# Editing a minibinder against a molybdenum cofactor guanylyltransferase

The binder covered a surface formed by an exposed β-strand, the helices beside it and nearby loops, on a molybdenum cofactor guanylyltransferase from Synechococcales. Every structure here was computed, and every verdict on binding came from a predicted score for the interface, with nothing measured.

Target sequence: MEPRQQPPAKRQQPLPNPGAWSTDAGLRCCLLSGGASRRMGRDKALLPHPAGGCWLDHSLRQLAALGAPLTLLSGHDSHLSRASQLAASLTVPLELLHEPSPPQGPLIALGRLMHHYPNQLLLLCPVDMPALDLATLRQLLRAASSTDLSQSSQSDSSHRDLSQPSLIHVAHDGSQAQPLLGLYPADGRHRRSLEASLAAGERSLQRWLAVVGSQAVPLPAGPLLNANRPGDLDQFNRGDGS

Starting binder, 74 residues: SFEYIVRLPKEGGRARMMVKFTLEDGSIEIVSGDTPEEILARSLPYFRGRPRHLKLLLILVDNYRKIVAAEAAQ

In silico complex, binder last:
Amino acid sequence: MEPRQQPPAKRQQPLPNPGAWSTDAGLRCCLLSGGASRRMGRDKALLPHPAGGCWLDHSLRQLAALGAPLTLLSGHDSHLSRASQLAASLTVPLELLHEPSPPQGPLIALGRLMHHYPNQLLLLCPVDMPALDLATLRQLLRAASSTDLSQSSQSDSSHRDLSQPSLIHVAHDGSQAQPLLGLYPADGRHRRSLEASLAAGERSLQRWLAVVGSQAVPLPAGPLLNANRPGDLDQFNRGDGS
Amino acid sequence: SFEYIVRLPKEGGRARMMVKFTLEDGSIEIVSGDTPEEILARSLPYFRGRPRHLKLLLILVDNYRKIVAAEAAQ
């Protein structure tokens, strides 16, 4: 007599399927606050912002105003806890993705994001652009949509979702590309290329972008200023007449 | 290699915290809870032996408690 009818009882309860976490193909705004940003003993993301709160707060609020779900990718417990304090006041869902320490660079970070958010359009945004504003973010989104629409309208099988561009678009401040501010489709082609490049030891985001292709989007330099010191924002807060 | 994502509800949405774990063998497990006590209880076994991550989880659950309390006051 073998009582083999006993099912495995625990953990066999209907837990959400991993595939049910997200299958949406829409926009997701991803703030990256990891990395060695403790220059001069200060955490840049937690520096006071002229608009109130800290740099992290400001970036999250600007991205939330786009109306898409948010992810904060960080290896800093203080950034994750701070963002969780804001969740009650945000008008969009917030996800907190813990990054292992030490940070391993932006290409691995992008791979992590594409792994967790397949088939979404990822807007990457670094926390060290504290002057970045909604108008500039919308300018990036508009430029990317126009480029994809132009190329997509040449296609015969054209039920293209206009919210899902096929190209990577990266910000350009007039002097240099800013690839941590950009639109990264997490489609199968990009995910497979990124996984292969990471497995082969590639760690440079710029070199990977050269392999898969990207489109530069000219944007105003002021909002894209990479701030590294407490006083870097003062040039944008001087005189209201400017 | 311990990796997880915490989903917190937005203002005015369904108030349900979720945690997605990537385990050491690469498998995925998702837990959720309708109350702060439920999500803590269901998440806690994954943080065994990880006191720094557990400290962070307790902070995240406390902030979820504030979201739930704010919605109840509406």
């Amino acid at each position: 007599m073998e009582p083999r009818q006993q099912p495995p009882a625990k953990r066999q309860q209907p837990l959400p399927n991993p595939g049910a976490w997200s299958t949406d193909a829409g926009l997701r705004c991803c703030l990256l606050s990891g990395g060695a940003s403790r220059r001069m003993g200060r955490d840049k993301a937690l520096l006071p912002h002229p608009a109130g709160g800290c740099w992290l707060d400001h970036s999250l609020r600007q991205l939330a105003a786009l109306g898409a779900p948010l992810t904060l990718l960080s290896g800093h417990d203080s950034h994750l806890s701070r963002a969780s304090q804001l969740a009650a006041s945000l008008t969009v869902p917030l996800e907190l993705l813990h990054e292992p320490s030490p940070p391993q660079g932006p290409l691995i970070a992008l791979g992590r994001l594409m792994h967790h958010y397949p088939n979404q359009l990822l807007l990457l945004c670094p926390v060290d652009m504290p002057a970045l504003d909604l108008a500039t973010l919308r300018q990036l989104l508009r430029a990317a949509s126009s480029t994809d629409l132009s190329q997509s309208s040449q296609s015969d099988s054209s039920h293209r979702d206009l919210s899902q561009p096929s190209l990577i678009h990266v910000a350009h401040d007039g002097s240099q590309a800013q690839p941590l501010l950009g639109l990264y489709p997490a489609d199968g082609r990009h995910r497979r290329s990124l996984e292969a490049s990471l497995a082969a030891g590639e760690r440079s985001l710029q070199r990977w972008l050269a392999v898969v292709g990207s489109q530069a989007v000219p944007l105003p330099a002021g909002p894209l200023l990479n701030a590294n010191r407490p006083g870097d924002l003062d040039q944008f807060n001087r005189g209201d007449g400017s | 290699s311990f990796e997880y994502i915490v989903r917190l509800p937005k203002e005015g949405g369904r108030a349900r915290m979720m945690v997605k774990f990537t385990l050491e063998d690469g498998s995925i497990e998702i837990v959720s809870g309708d109350t702060p006590e439920e999500i803590l209880a269901r998440s806690l076994p994954y943080f065994r032996g990880r006191p720094r991550h557990l400290k962070l989880l307790l902070i995240l659950v406390d902030n979820y408690r504030k979201i739930v309390a704010a919605e109840a006051a509406q």

The binder's first strand paired with the target strand running from Leu94 to His98, while its second helix lay against the target helix spanning Asp77 to Ala88. Target Trp21, Arg112 and His116 flanked the paired strands. Each step edited the working design, the best binder so far, and was compared with it.

## Step 1: Leu56Asn

Leu56Asn was strongly disfavored by the calculation and was dropped. In the binder's second helix, Leu56 had rested against target Asp77, Leu80 and Ser81. With asparagine, the complex could not be modelled reliably. A small polar amide was probably a poor replacement for the hydrocarbon that had covered Leu80.

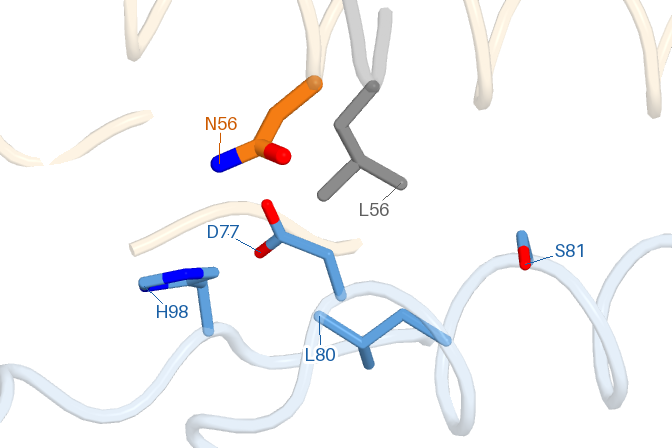
Leu56Asn is laid onto the earlier pose beside target Asp77, Leu80, Ser81 and His98, with the old side chain gray, the new one orange and target residues blue. Dashes in these pictures mark polar contacts in a single prediction; a bond that most other predictions lack is treated as absent in the text.

## Step 2: Glu3Arg

With Glu3Arg, predicted binding was weaker, and the working design stood. Near the start of the binder's first strand, Glu3 had formed a salt bridge with target Arg112 and a hydrogen bond to target His116. Arginine lost both and brought its positive charge close to Arg112, so repulsion likely replaced attraction.

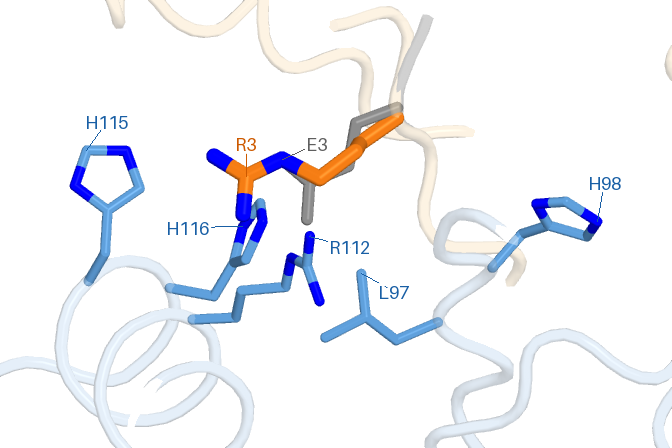
Glu3Arg is shown with target Leu97, His98, Arg112, His115 and His116.

## Step 3: Tyr4Glu

Tyr4Glu was far inferior by the score and was discarded. Tyr4, on the binder's first strand, had only grazed target Leu96, Leu97 and His98, yet the glutamate variant had no dependable binding pose. Such light contacts did not explain the loss. The ring may have supported the binder's own fold.

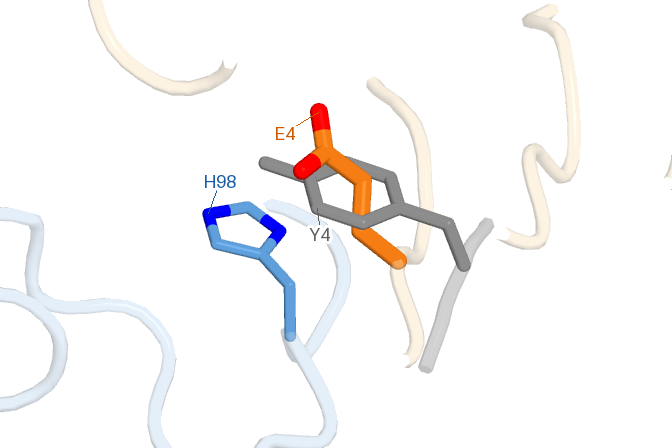
Tyr4Glu is shown beside target His98.

## Step 4: Ile5Lys

Predicted binding became much weaker with Ile5Lys, which was not kept. Binder Ile5 had reached from the first strand to target Trp21, Glu95, Leu97 and His116. Lysine still touched Glu95 and Leu97, and even formed a salt bridge with Glu95, but left the two rings. Binder Glu11 also lost its backbone hydrogen bond to target Leu90. Placing a charge in this partly nonpolar site plausibly cost more than the salt bridge returned.

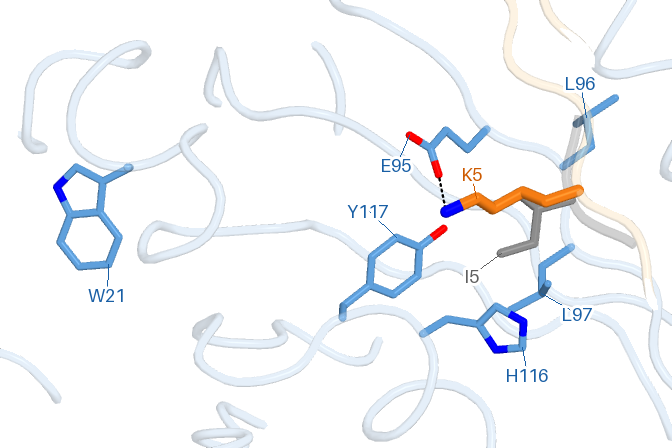
Ile5Lys is shown among target Trp21, Glu95, Leu96, Leu97, His116 and Tyr117.

## Step 5: Ile30Glu

Ile30Glu left the score about level and was not adopted. Ile30, on the binder's third strand, had touched target Pro16, whereas glutamate found no lasting partner. The binder shifted, and its Glu11 again lost the bond to target Leu90. Both contacts therefore looked dispensable, making that bond an unlikely explanation for step 4.

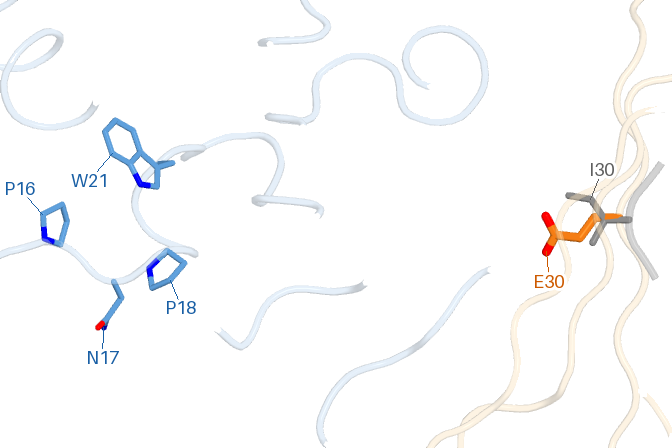
Ile30Glu is shown near target Pro16, Asn17, Pro18 and Trp21.

## Step 6: Ile5Val

The calculation had no real preference for or against Ile5Val, so isoleucine stayed. Valine, one carbon shorter, kept the contacts with target Glu95 and His116 but no longer reached Trp21 or Leu97. Since lysine had also left Trp21, its penalty probably came from charge or shape. Valine preserved the nonpolar, β-branched character that suits a strand.

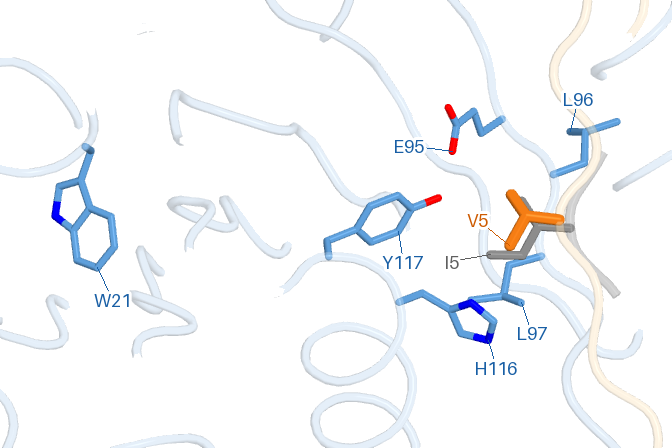
Ile5Val is shown among target Trp21, Glu95, Leu96, Leu97, His116 and Tyr117.

## Step 7: Val6Asp

Val6Asp was heavily disfavored by the calculation and was set aside. Binder Val6 had made a backbone hydrogen bond with target Leu96, part of the pairing between the two strands. The aspartate variant yielded no trustworthy pose. Although the bond used only backbone atoms, aspartate is a poor strand former and may have disrupted the pairing, particularly with its charge next to a leucine.

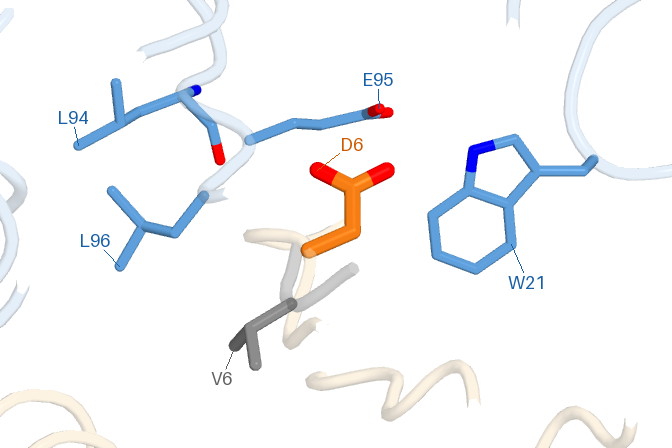
Val6Asp is laid onto the earlier pose with target Trp21, Leu94, Glu95 and Leu96.

## Step 8: Leu8Met

Leu8Met was superior by the score and entered the working design. On the binder's first strand, Leu8 had touched target Ser84 and Ala87 while its backbone bonded to target Leu94. Methionine kept all of this and also reached target Leu96. Elsewhere, binder Met18 picked up target Pro16. The longer, flexible side chain probably fitted better between the target's helix and strand.

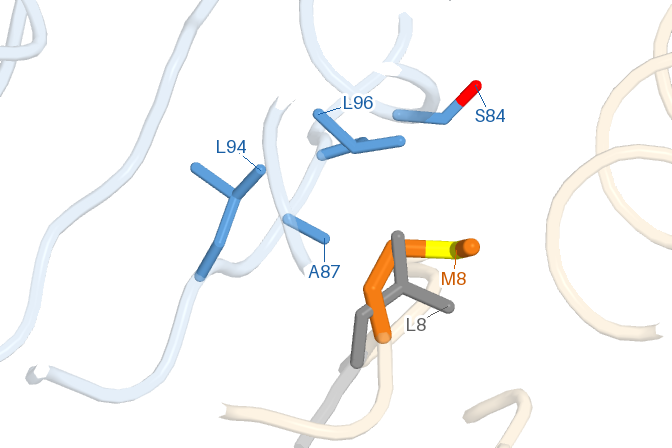
Leu8Met is shown with target Ser84, Ala87, Leu94 and Leu96.

## Step 9: Val6Leu + Lys10Asn

Together, Val6Leu + Lys10Asn gave weaker predicted binding, and neither was retained. Both lay on the binder's first strand. Leu6 preserved the backbone bond to target Leu96, while Asn10 touched only target Val92, where lysine had also covered Pro93. Binder Met18 lost target Pro16. Leucine's lower preference for strands or asparagine's shorter reach could have been responsible.

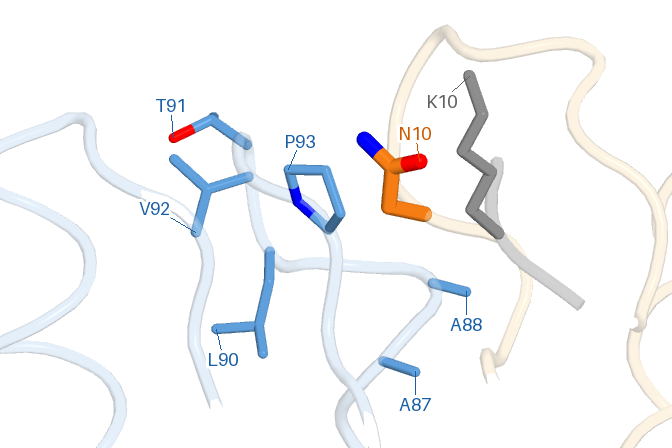
Lys10Asn is shown beside target Ala87, Ala88, Leu90, Thr91, Val92 and Pro93.

## Step 10: Leu60Phe

The calculation favored Leu60Phe, and it was carried forward. From the binder's second helix, Leu60 had reached only target Leu96. Phenylalanine added target Leu80 and Ser84, spanning helix and strand, and probably filled that space more completely.

Other contacts rearranged. Binder Arg52 gained a hydrogen bond to the backbone of target Gly75 and contact with Asp77, and binder Lys10 touched target Thr91. Binder Met8 lost target Leu96, and binder Met18 lost target Pro16.

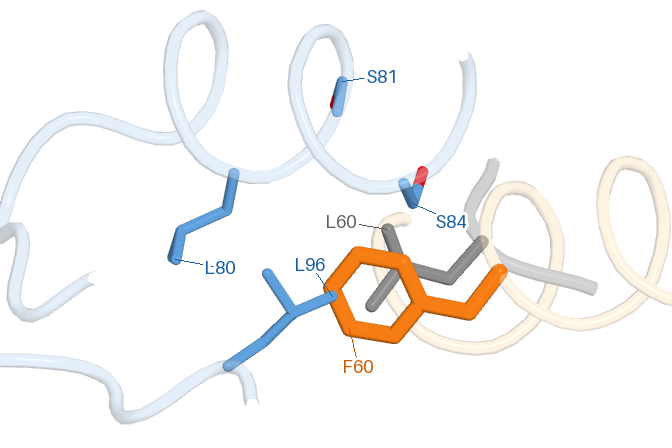
Leu60Phe is shown with target Leu80, Ser81, Ser84 and Leu96.

## Step 11: Glu3Ile

Glu3Ile made predicted binding much weaker and was rejected. Binder Glu3 had still held its salt bridge to target Arg112, whereas isoleucine merely brushed Leu97, His98, Arg112 and His116. The pose shifted, bringing binder Tyr4 onto target His98 and taking binder Lys10 off target Thr91 and Val92. Because even a neutral replacement was penalized, the acid itself appeared to matter, beyond the repulsion inferred in step 2.

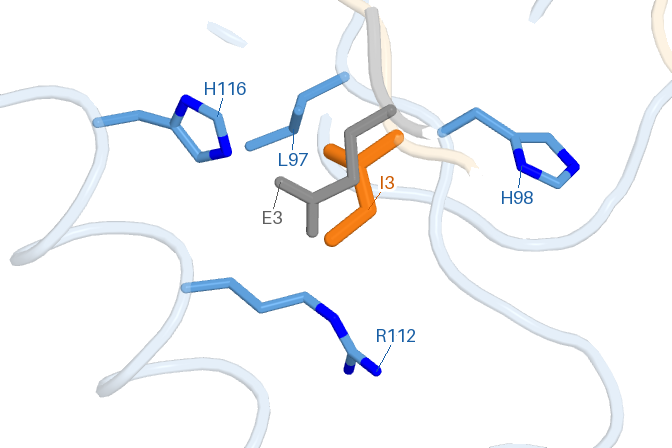
Glu3Ile is shown with target Leu97, His98, Arg112 and His116.

## Step 12: Tyr4Phe + Glu29Arg

By the score, Tyr4Phe + Glu29Arg was greatly inferior, so the working design remained. Phe4 skimmed target Leu96, Leu97 and His98 just as tyrosine had. Position 29, on the binder's third strand, had no consistent target partner with either residue.

Elsewhere, binder Lys10 traded target Thr91 and Val92 for Ala88, binder Ile30 gained target Pro18, and binder Arg52 lost its bond to target Gly75. These shifts did not clearly explain so large a loss, and the missing hydroxyl could not be separated from the reversed charge.

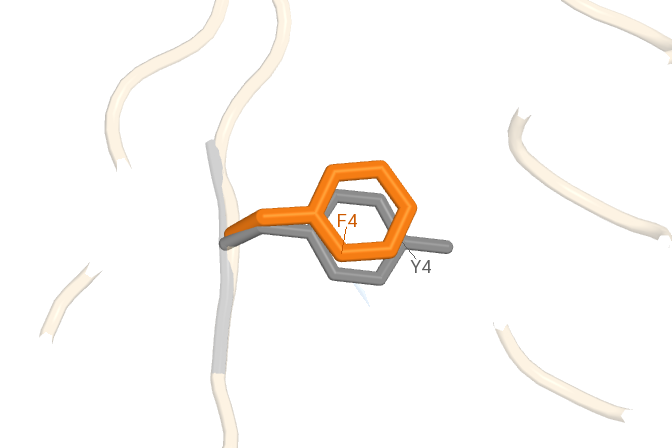
Tyr4Phe is shown with no target residue close enough to be drawn.

## Step 13: Glu3Asp + Ile30Ala

Predicted binding was essentially unchanged by Glu3Asp + Ile30Ala, and the pair was not adopted. Binder Asp3 kept the salt bridge to target Arg112 and added a hydrogen bond to His116. Binder Ile30 had by then been resting on target Trp21, while alanine touched target Leu15 instead. Either both edits were neutral or their effects cancelled.

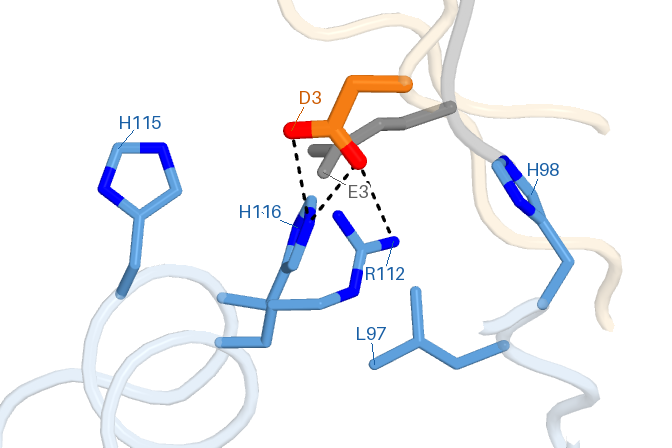
Glu3Asp is shown with target Leu97, His98, Arg112, His115 and His116.

## Step 14: Glu3Asp + Pro9Glu

Glu3Asp + Pro9Glu gave stronger predicted binding, and both joined the working design. Binder Asp3 again engaged target Arg112 and His116. Farther along the first strand, Pro9 had hardly touched target Ala87, whereas Glu9 lay against target Pro93.

Binder Val6 now leaned on target Leu96, and binder Arg7 gained target Pro93 and a salt bridge with Asp24. Binder Lys10 lost target Thr91 and Val92, and binder Arg52 lost its bond to target Gly75. Removing proline's backbone constraint may have let the strand settle more closely, but neither edit was tested alone, so the credit belonged to the pair.

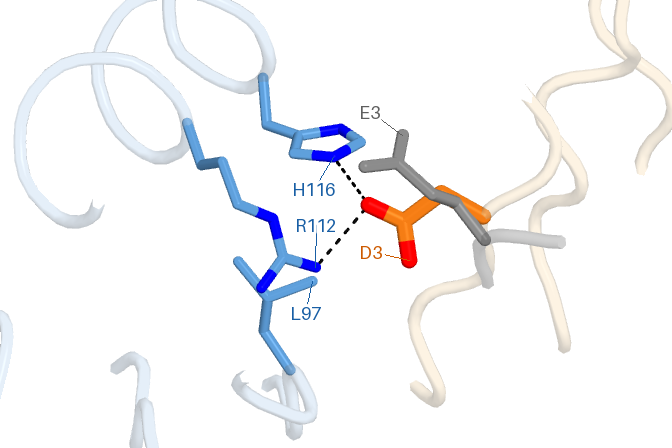
Glu3Asp is shown with target Leu97, Arg112 and His116.

## Step 15: Arg7Tyr + Ile30Met

The calculation strongly disfavored Arg7Tyr + Ile30Met, and both were dropped. Binder Arg7 had formed salt bridges with target Asp24 and Glu95 and touched Trp21 and Pro93, despite the like charge of target Arg28 nearby. Tyrosine retained only nonionic contact with Trp21 and Glu95.

Binder position 30 moved from target Trp21 to Pro18, and binder Ile5 and Met18 also lost Trp21. Given the earlier tolerance at position 30, the lost salt bridges were the likelier cause, though methionine's part remained unresolved.

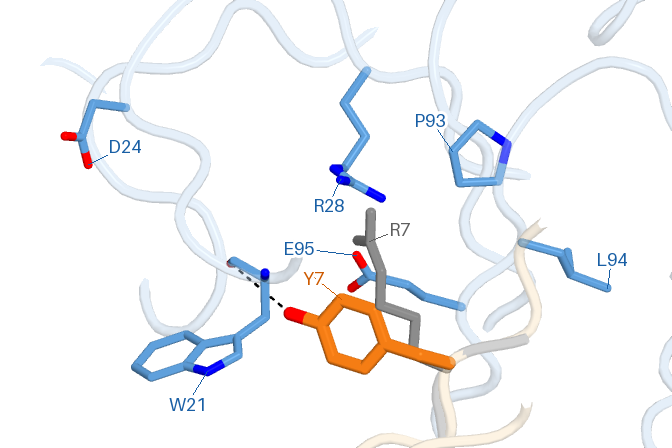
Arg7Tyr is shown with target Trp21, Asp24, Arg28, Pro93, Leu94 and Glu95.

## Step 16: Lys20Arg

Lys20Arg scored about the same as the working design, which kept its lysine. From the binder's second strand, both residues lay against target Trp21. Each has a long hydrocarbon stem and a positive tip, so they probably served the ring equally well.

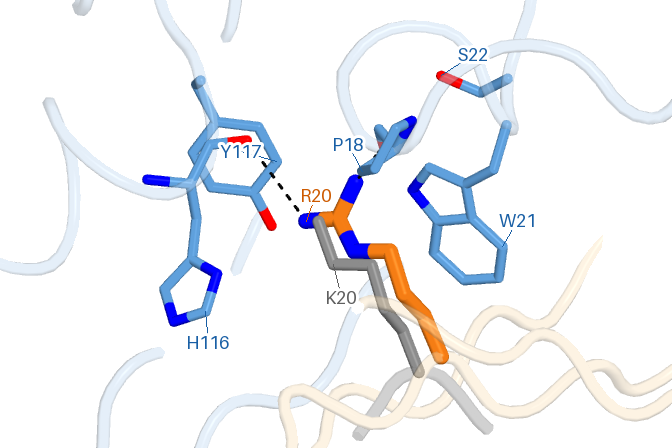
Lys20Arg is shown near target Pro18, Trp21, Ser22, His116 and Tyr117.

## Step 17: Ile59Val

With Ile59Val, predicted binding was neither clearly stronger nor weaker, and isoleucine remained. Both side chains reached target Ser81 from the binder's second helix, suggesting that the extra carbon contributed little.

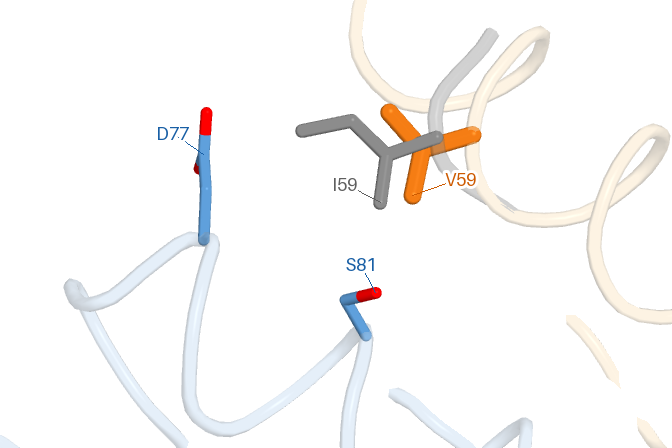
Ile59Val is shown beside target Asp77 and Ser81.

## The final design

The best design was the one from step 14, carrying Glu3Asp + Leu8Met + Pro9Glu + Leu60Phe. It was far superior to the start by the score, and its interface was predicted with confidence.

Final binder: SFDYIVRMEKEGGRARMMVKFTLEDGSIEIVSGDTPEEILARSLPYFRGRPRHLKLLLIFVDNYRKIVAAEAAQ

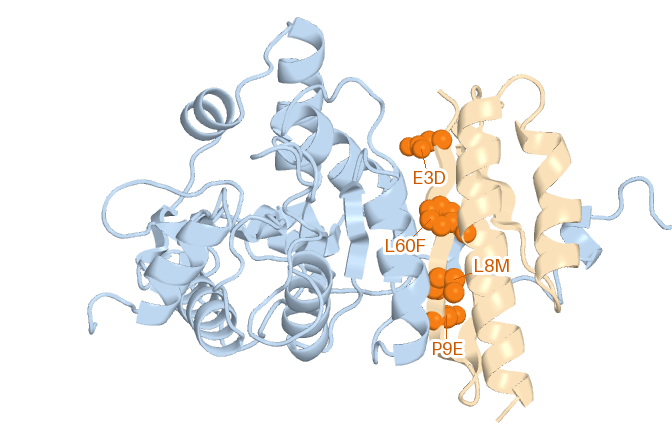
The whole final complex is shown with the target pale blue, the binder pale orange and side chains that differ from the start as orange spheres.

## What this target wants from a binder

The predictions favored a binder strand paired with target Leu94 and Leu96 through the backbone of positions 8 and 6. Along it, they favored an acid at 3 facing target Arg112 and His116, isoleucine or valine at 5, valine at 6 and methionine at 8. Arginine at 7, between target Asp24 and Glu95, and glutamate at 9 were supported only by paired edits.

On the binder's helix, the calculation favored nonpolar cover for target Leu80, with leucine at 56 and phenylalanine at 60, which also reached target Leu96. Binder Asn63 hydrogen-bonded to target Ser81 and Ser84, and binder Met18, Lys20 and Ile30 gathered around target Trp21, though Asn63 and Met18 were never varied. Positions 20 and 59 accepted similar side chains, and 30 tolerated even glutamate.

The predictions argued against removing the acid at binder position 3, putting lysine at 5, putting an acid at 4 or 6, or replacing Leu56 with a small polar residue. Across the paired strands and the helix, they favored charges that met opposite charges and nonpolar side chains that filled the space between the target's helix and strand.